Mutating a minibinder against a Verrucomicrobiales monooxygenase

The target is an antibiotic biosynthesis monooxygenase from Verrucomicrobiales.

Target sequence: MIFAKIHYSKPYEEMHDGMLSFLESRFDRVQGGLQCDSWIWIHFGQDKVAVDTFTSMNHEVKSATHGKHVGEVMRALQEKYQVEVYPEPETEAHEAL

Starting binder sequence: GNIVTVAIVPEDKAQEIVSLIRREARGKAQVNVRPLPGGRAIIAIIFKERYEKTANEVLDLLRELHRLMGDSVQVVMERKN

Predicted complex (target, then binder):
Amino acid sequence: MIFAKIHYSKPYEEMHDGMLSFLESRFDRVQGGLQCDSWIWIHFGQDKVAVDTFTSMNHEVKSATHGKHVGEVMRALQEKYQVEVYPEPETEAHEAL
Amino acid sequence: GNIVTVAIVPEDKAQEIVSLIRREARGKAQVNVRPLPGGRAIIAIIFKERYEKTANEVLDLLRELHRLMGDSVQVVMERKN
């Protein structure tokens, strides 16, 4: 499920380090990398929130599950970034298979 | 905006298929790849909207691969965002 999109004009490669560092300052269990896409994973026990550019040139907030873990990540991001929160989460294509 | 195509392919063919996609895209696409369960991989191909002609050529390549390989190669999403 895709819950939100983060708006910025710079290439996501330039946004990656700042966004990763910010999320590391707010959450305990963060990992990330910059290969083809920028990906940042935030772990909440068995749940994960992904903040990545896998299907967009701008970071999207993704989770397999609904819950407070998604809300916490989105609220944190809203303190520093322009976040468009979707009224209804979008289904990812591989989730429909 | 952007043009996004997503395909699911066999993991053991993923690098070969990515190479074909990158050649067809002529450096105009961001190509992202991740493993999926069950010996599969997911490929996302992202073009800026101005490259719609090239994005359609990549889509045609993937449709040809689907004809040749059947359901093991599937285009599962096409969107503009």
């Amino acid at each position: 499920m895709i819950f939100a999109k983060i708006h910025y004009s710079k290439p996501y490669e330039e946004m990656h380090d700042g966004m990763l560092s910010f999320l590391e300052s707010r959450f305990d269990r963060v990992q990330g990398g910059l290969q083809c896409d920028s990906w940042i994973w935030i772990h909440f026990g068995q749940d994960k929130v992904a903040v990545d550019t896998f299907t967009s040139m701008n970071h999207e907030v993704k989770s397999a599950t609904h819950g407070k873990h998604v809300g916490e990540v989105m609220r944190a991001l809203q303190e520093k970034y322009q976040v468009e929160v979707y009224p209804e989460p979008e289904t990812e294509a591989h989730e429909a298979l | 905006g952007n043009i996004v195509t997503v395909a699911i392919v066999p993991e053991d063919k993923a690098q070969e298929i990515v190479s074909l996609i990158r050649r067809e895209a002529r450096g105009k696409a961001q190509v992202n790849v991740r493993p999926l369960p069950g010996g599969r991989a997911i490929i996302a191909i992202i073009f800026k909207e101005r490259y719609e002609k090239t994005a359609n050529e990549v889509l045609d390549l993937l449709r040809e691969l689907h004809r040749l390989m059947g359901d093991s190669v599937q285009v599962v999403m096409e969107r503009k965002n």

All structures and effects on binding described here come from computation, and none is measured experimentally.

Q: In the first trial, the starting binder serves as the parent sequence. Its Q30, on strand 2, lies against target Y12 and M57 and hydrogen-bonds to Y12 and the backbone of C36. What happens to affinity when Q30R is introduced?

A: Predicted affinity rises, and Q30R joins the parent sequence. Arginine keeps the contacts with target Y12 and M57 and trades the C36 hydrogen bond for a salt bridge with E13, while binder L36 leaves target H94. The new charge pairing probably outweighs these losses.

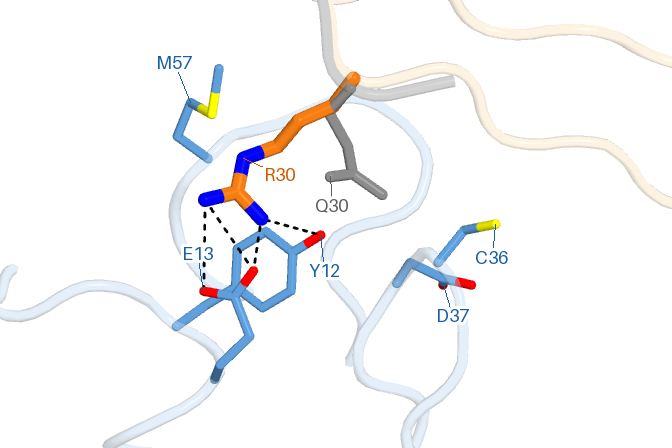
Q30R, with the old side chain in gray, the new one in orange, and target Y12, E13, C36, D37 and M57 in blue. Only one of the repeated predictions is pictured each time, with dashes for its possible hydrogen bonds; the text goes by what most predictions agree on, which may be fewer bonds.

Q: Binder N32, on strand 2, touches target C36 and F54 and hydrogen-bonds to the F54 backbone. How does N32L change binding?

A: It severely erodes predicted binding, and the parent sequence keeps N32. No reliable bound arrangement emerges. Leucine is close to asparagine in size, so its inability to hydrogen-bond through its side chain is a likely cause.

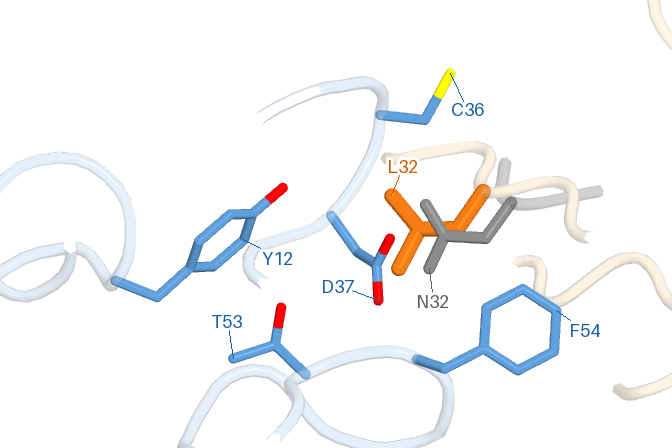
N32L beside target Y12, C36, D37, T53 and F54.

Q: Binder V31, also on strand 2, only grazes target C36. Would V31L hurt how the binder sticks?

A: Yes, it is predicted to hurt, so V31 stays. Leucine makes equally little contact with target C36, and binder I42 loses touch with target H94. The larger side chain may disturb the binder's own packing, but its target contacts do not explain the result.

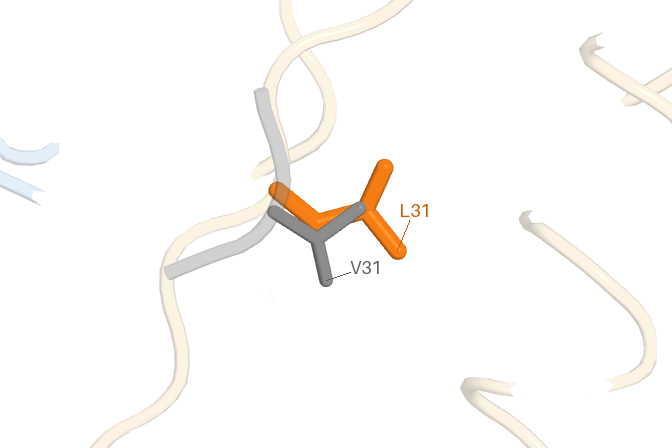
V31L, with no target residue near enough to be drawn.

Q: Binder R34, on strand 2, forms salt bridges with target D37 and D52 and rests against F54. Does R34K make the binder less effective?

A: Yes, it is expected to bind less effectively, and R34 is retained. Lysine still meets target F54, but the salt bridges disappear. Positive charge alone seems insufficient: engaging these aspartates probably takes arginine's longer reach and broad guanidinium group.

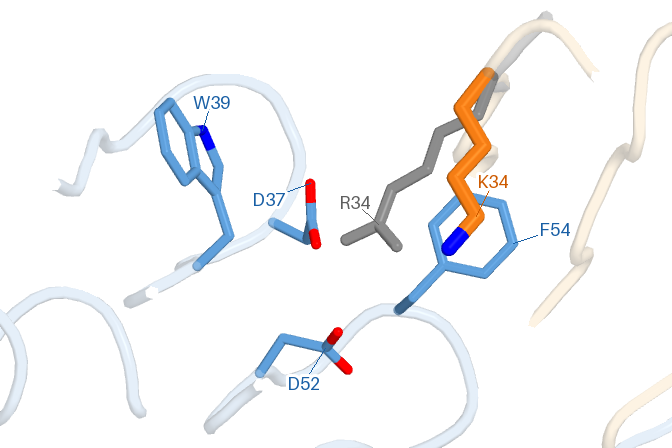
R34K with target D37, W39, D52 and F54.

Q: This trial returns to binder N32, which sits against target C36 and F54 and bonds to the F54 backbone. Is binding lost with N32Y?

A: Yes, predicted binding declines steeply, and the mutation is dropped. The variant cannot be placed on the target with confidence. Tyrosine can form hydrogen bonds, but its hydroxyl lies beyond a bulky ring. Together with N32L, this suggests that the site needs a side chain both compact and polar.

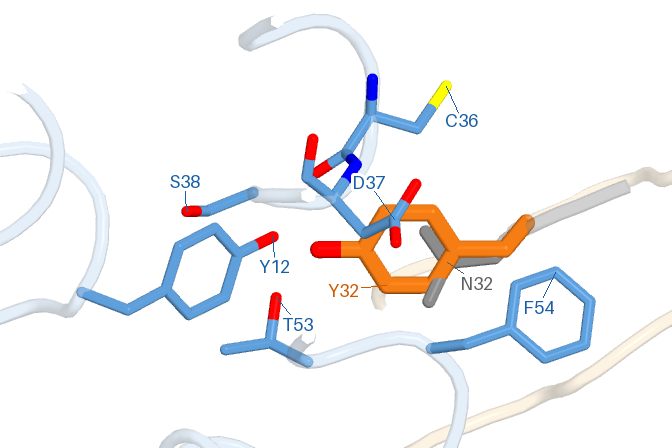
N32Y laid onto the parent's pose, with target Y12, C36, D37, S38, T53 and F54.

Q: Binder V4, on strand 1, touches target T55, while binder R30 engages target Y12, E13 and M57. Is the combined effect of V4N and R30Y on affinity positive, negative or null?

A: The computed effect is negative, and neither mutation is kept. Binder N4 hydrogen-bonds to the target T55 backbone, and binder Y30 retains only the contact with target M57. Elsewhere, binder K80 gains a salt bridge with target E60, and binder R79 loses its bridge to target E90. Giving up the polar contacts of R30 plausibly matters, but this trial cannot separate the mutations.

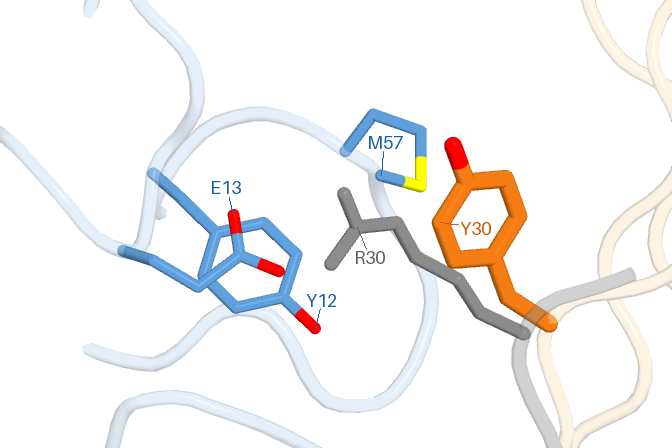
R30Y near target Y12, E13 and M57.

Q: Binder V31 lies at the fringe of target C36, and binder R34 pairs with target D37 and D52 while touching F54. What happens to affinity when V31A and R34Q are introduced together?

A: Predicted affinity falls, leaving the parent sequence unchanged. Alanine remains marginal to the interface. Glutamine touches target F54 but, being neutral, forms no salt bridges, and binder N2 parts from target M57. The missing bridges echo R34K, although V31A may contribute too.

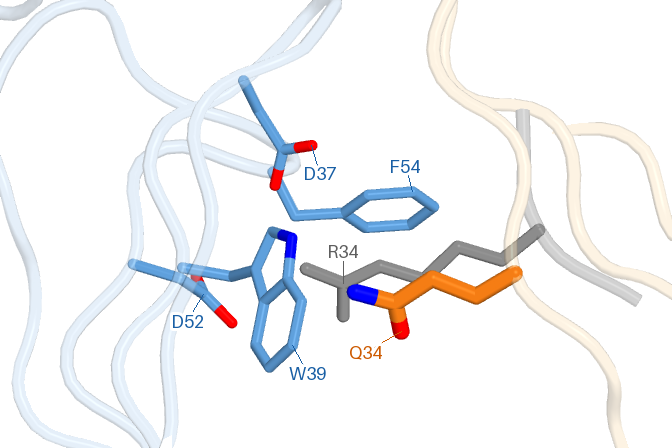
R34Q with target D37, W39, D52 and F54.

Q: Binder V4 rests against target T55. How does V4L change binding?

A: It leaves predicted binding about as it is, so the parent sequence keeps V4. Leucine also rests on target T55, and binder L36 regains contact with target H94. The position appears to accept a somewhat larger hydrophobic side chain without benefiting from it.

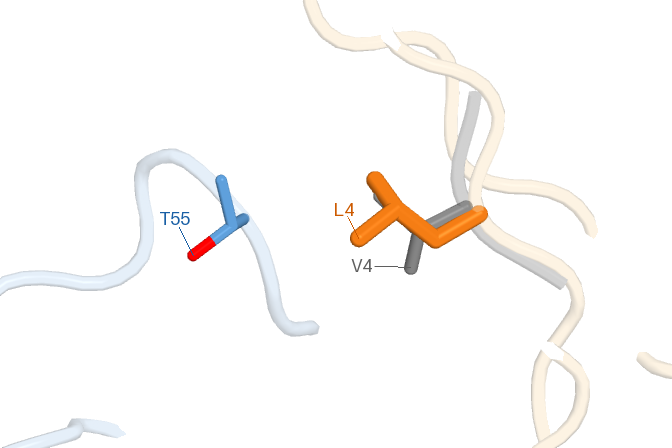
V4L beside target T55.

Q: Binder R34 forms salt bridges with target D37 and D52, as binder R79, on strand 4, does with target E60 and E90. Would R34M with R79P hurt binding?

A: Yes, the pair is predicted to hurt badly and is discarded. The modelled complex is too uncertain for contacts to be read. Both mutations remove positive charges facing acidic target residues, and proline may also distort the strand, so either could be responsible.

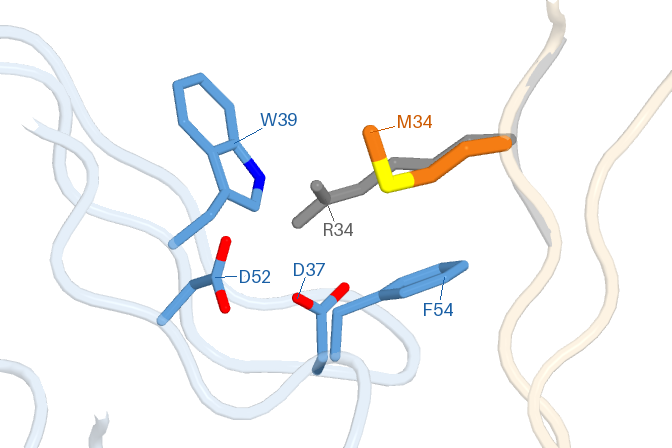
R34M laid onto the parent's pose, with target D37, W39, D52 and F54.

Q: Binder K53, on helix 2, and K80, on strand 4, make no consistent contact with the target. Do K53E and K80R render the binder less effective?

A: No, it is predicted to bind far more effectively, and both mutations enter the parent sequence. Binder R80 forms salt bridges with target E60 and E92, while binder E53 has no lasting target contact. Binder V6 now meets target H94, binder Q74 meets target L97, and binder N32 bonds to the target D37 backbone. Binder N2 and R79 lose their contacts with target M57 and E90, respectively. Arginine's reach toward the glutamates is an appealing explanation, but K80R is not tested apart from K53E.

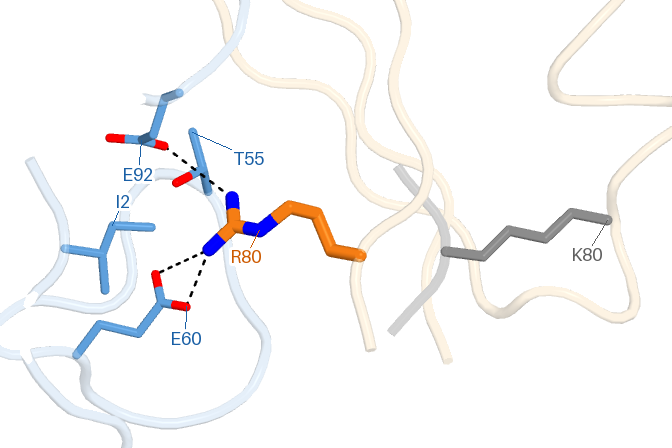
K80R with target I2, T55, E60 and E92.

Q: In the updated parent sequence, binder V4 still touches target T55. Is binding lost with V4N alone?

A: Yes, modelled binding declines sharply, and V4 stays. Asparagine again hydrogen-bonds to the target T55 backbone, and binder R80 switches from target E92 to E90. Since leucine is tolerated here, nonpolar packing against the threonine seems more valuable than a hydrogen bond, which may not repay the cost of stripping water from the amide.

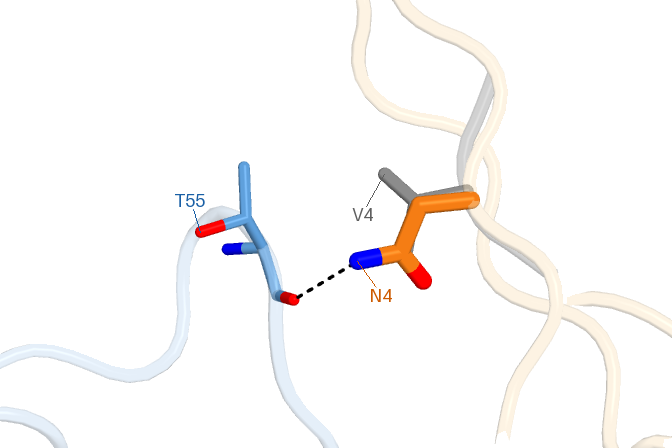
V4N beside target T55.

Q: Binder I42, on strand 3, lies against target F54 and H94. Is the effect of I42V on affinity positive, negative or null?

A: It is predicted to be strongly negative, so I42 is retained. Valine still touches target F54 and H94, but binder V76, E78 and R80 lose their respective contacts with target H94, A93 and E92. Binder V6 picks up target A93, and R80 pairs with target E90. Removing a single carbon may loosen the fit against the rings enough to unsettle neighboring contacts.

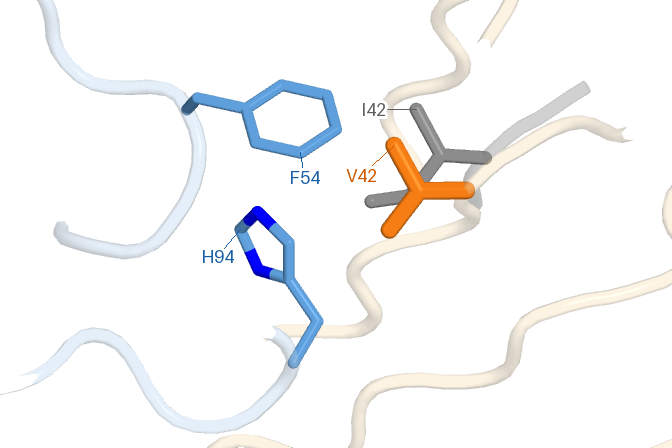
I42V with target F54 and H94.

Q: Binder Q74, on strand 4, touches target L97. What happens to affinity when Q74Y is introduced?

A: Computed affinity falls a long way, and the parent sequence keeps Q74. Tyrosine still touches target L97, but binder N32 loses target D37, and binder V6 moves from target H94 to A93. Binder M77 and R79 gain contacts with target A93 and E60, respectively. The ring may alter how the binder sits, though the local contact does not explain so large a loss.

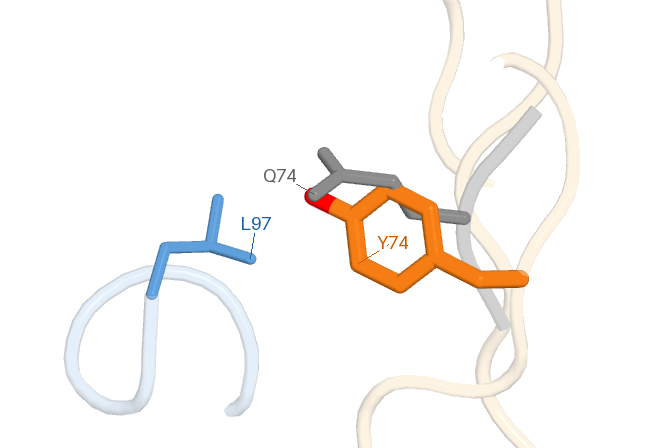
Q74Y beside target L97.

Q: Binder I8, on strand 1, contacts target L97, and binder E78, on strand 4, touches target A93 and hydrogen-bonds to its backbone. How do I8L and E78Q together change binding?

A: They greatly erode predicted binding and are not carried forward. Leucine keeps the target L97 contact, but glutamine has no stable partner on the target. Binder V6 and V76 lose target H94, and binder Q74 loses target L97. New contacts from binder M77 to target A93 and from binder R79 to target E60 and E90 apparently fail to compensate. Either mutation could be disturbing the fit around the target's C-terminal end.

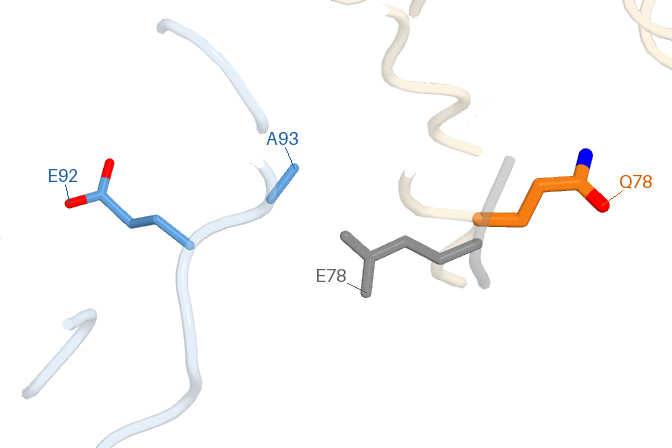
E78Q near target E92 and A93.

Q: Binder I42, in contact with target F54 and H94, is changed again in this trial. Would I42L hurt how the binder sticks?

A: Yes, it is expected to hurt greatly, and I42 remains. Leucine touches target F54 but not H94. Binder V6 and V76 also lose that histidine, and binder Q74 loses target L97, although binder N2, V6 and L36 pick up target M57, A93 and H94, respectively. With valine also faring poorly, the site seems to need both the size and the branching of isoleucine.

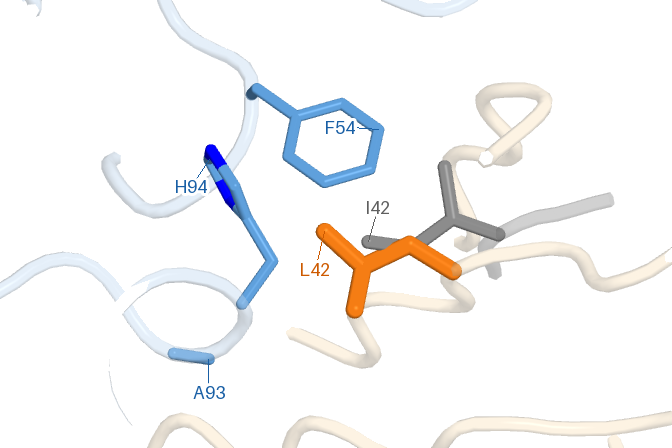
I42L with target F54, A93 and H94.

Q: Binder R34 bridges target D37 and D52 beside F54, and the binder's terminal loop residue, N81, makes a backbone hydrogen bond to target K5. Do R34L and N81P make the binder less effective?

A: Yes, it is predicted to bind far less effectively, so neither is adopted. Leucine keeps only the target F54 contact, and proline makes no persistent contact. The binder shifts on the target, with its N32 losing target C36 and D37 and its N2 gaining target M57. The lost salt bridges and the lost terminal hydrogen bond could both contribute.

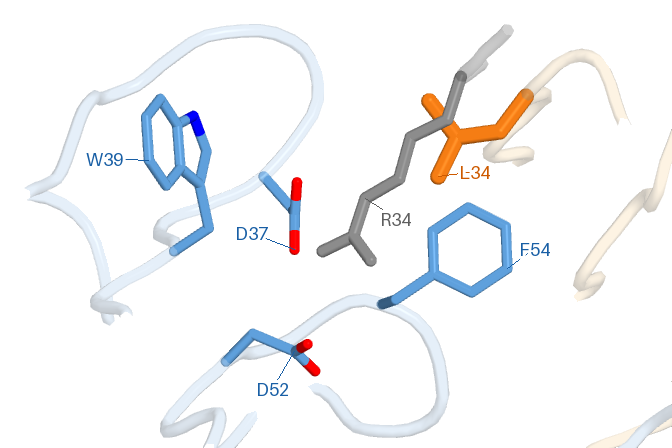
R34L with target D37, W39, D52 and F54.

Q: Binder I8 touches target L97, and binder A44, on strand 3, sits against target F54 and T55. Is binding lost with I8V and A44E?

A: Yes, predicted binding declines drastically, and the parent sequence stands. No dependable binding geometry is found. A charged glutamate probably fits poorly in the space of an alanine methyl group, but a contribution from I8V cannot be excluded.

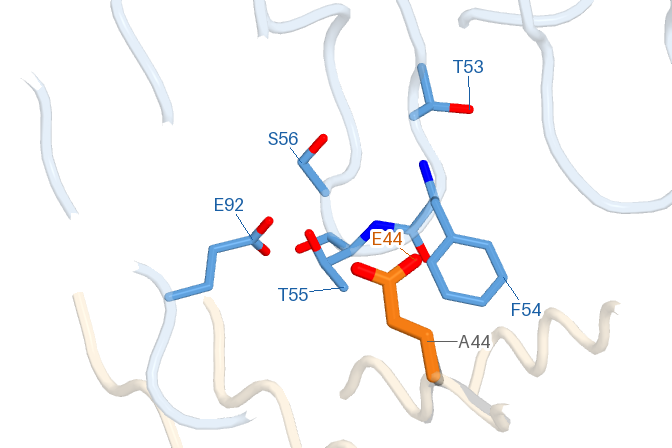
A44E laid onto the parent's pose, with target T53, F54, T55, S56 and E92.

Q: Binder V75, on strand 4, just brushes target L97. Is the effect of V75A on affinity positive, negative or null?

A: The computed effect is essentially null, and V75 stays. Alanine has similarly little contact with target L97, while binder R80 gains a hydrogen bond to target T55. The side chain at binder position 75 probably contributes little to the interface.

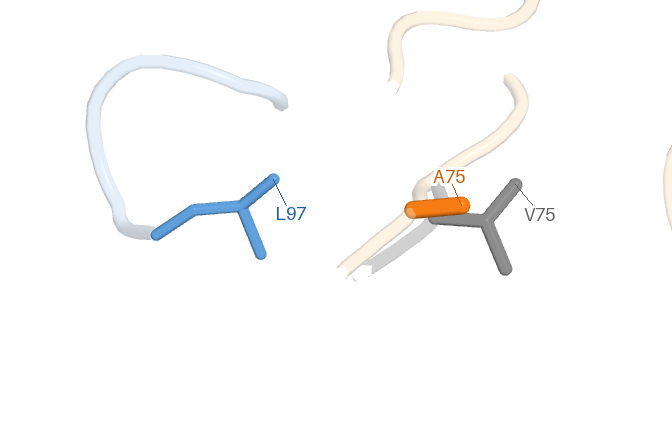
V75A near target L97.

The best design overall carries Q30R, K53E and K80R. It is predicted to bind far better than the starting binder, and its interface is modelled with confidence.

Final binder sequence: GNIVTVAIVPEDKAQEIVSLIRREARGKARVNVRPLPGGRAIIAIIFKERYEETANEVLDLLRELHRLMGDSVQVVMERRN

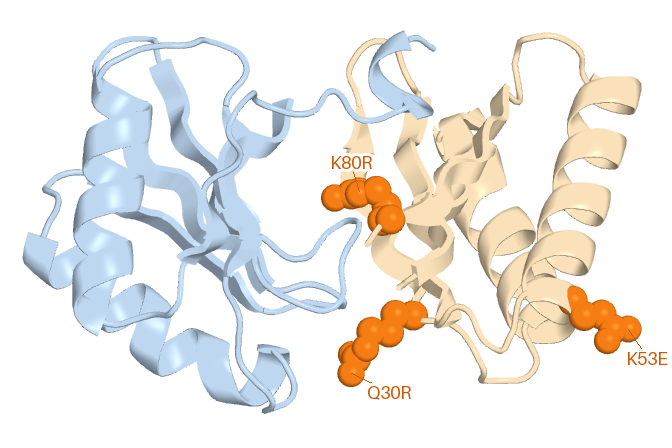
The whole final complex, with the target in pale blue, the binder in pale orange and the side chains that differ from the start as orange spheres.

Against this target, the predictions favor arginines facing the acidic residues. Binder R30 pairs with target E13 while lying against Y12 and M57. Binder R34 bridges target D37 and D52, where even lysine falls short. Binder R80 reaches target E60 and E92, although its apparent benefit is seen only alongside K53E.

They also favor a close fit around target F54 and T55. That means a compact, polar asparagine at binder position 32 to bond with the target backbone, isoleucine at 42 to span target F54 and H94, valine or leucine at binder position 4, and probably a small residue at 44. Toward target A93, H94 and L97, they support keeping binder Q74 and, on evidence from paired mutations only, I8 and E78.

The changes to avoid, by these predictions, are replacing binder R34, placing a hydrophobic or bulky residue at 32, and introducing asparagine at 4, tyrosine at 74 or, more tentatively, a charge at 44. Even seemingly conservative mutations at binder positions 31 and 42 are expected to weaken binding.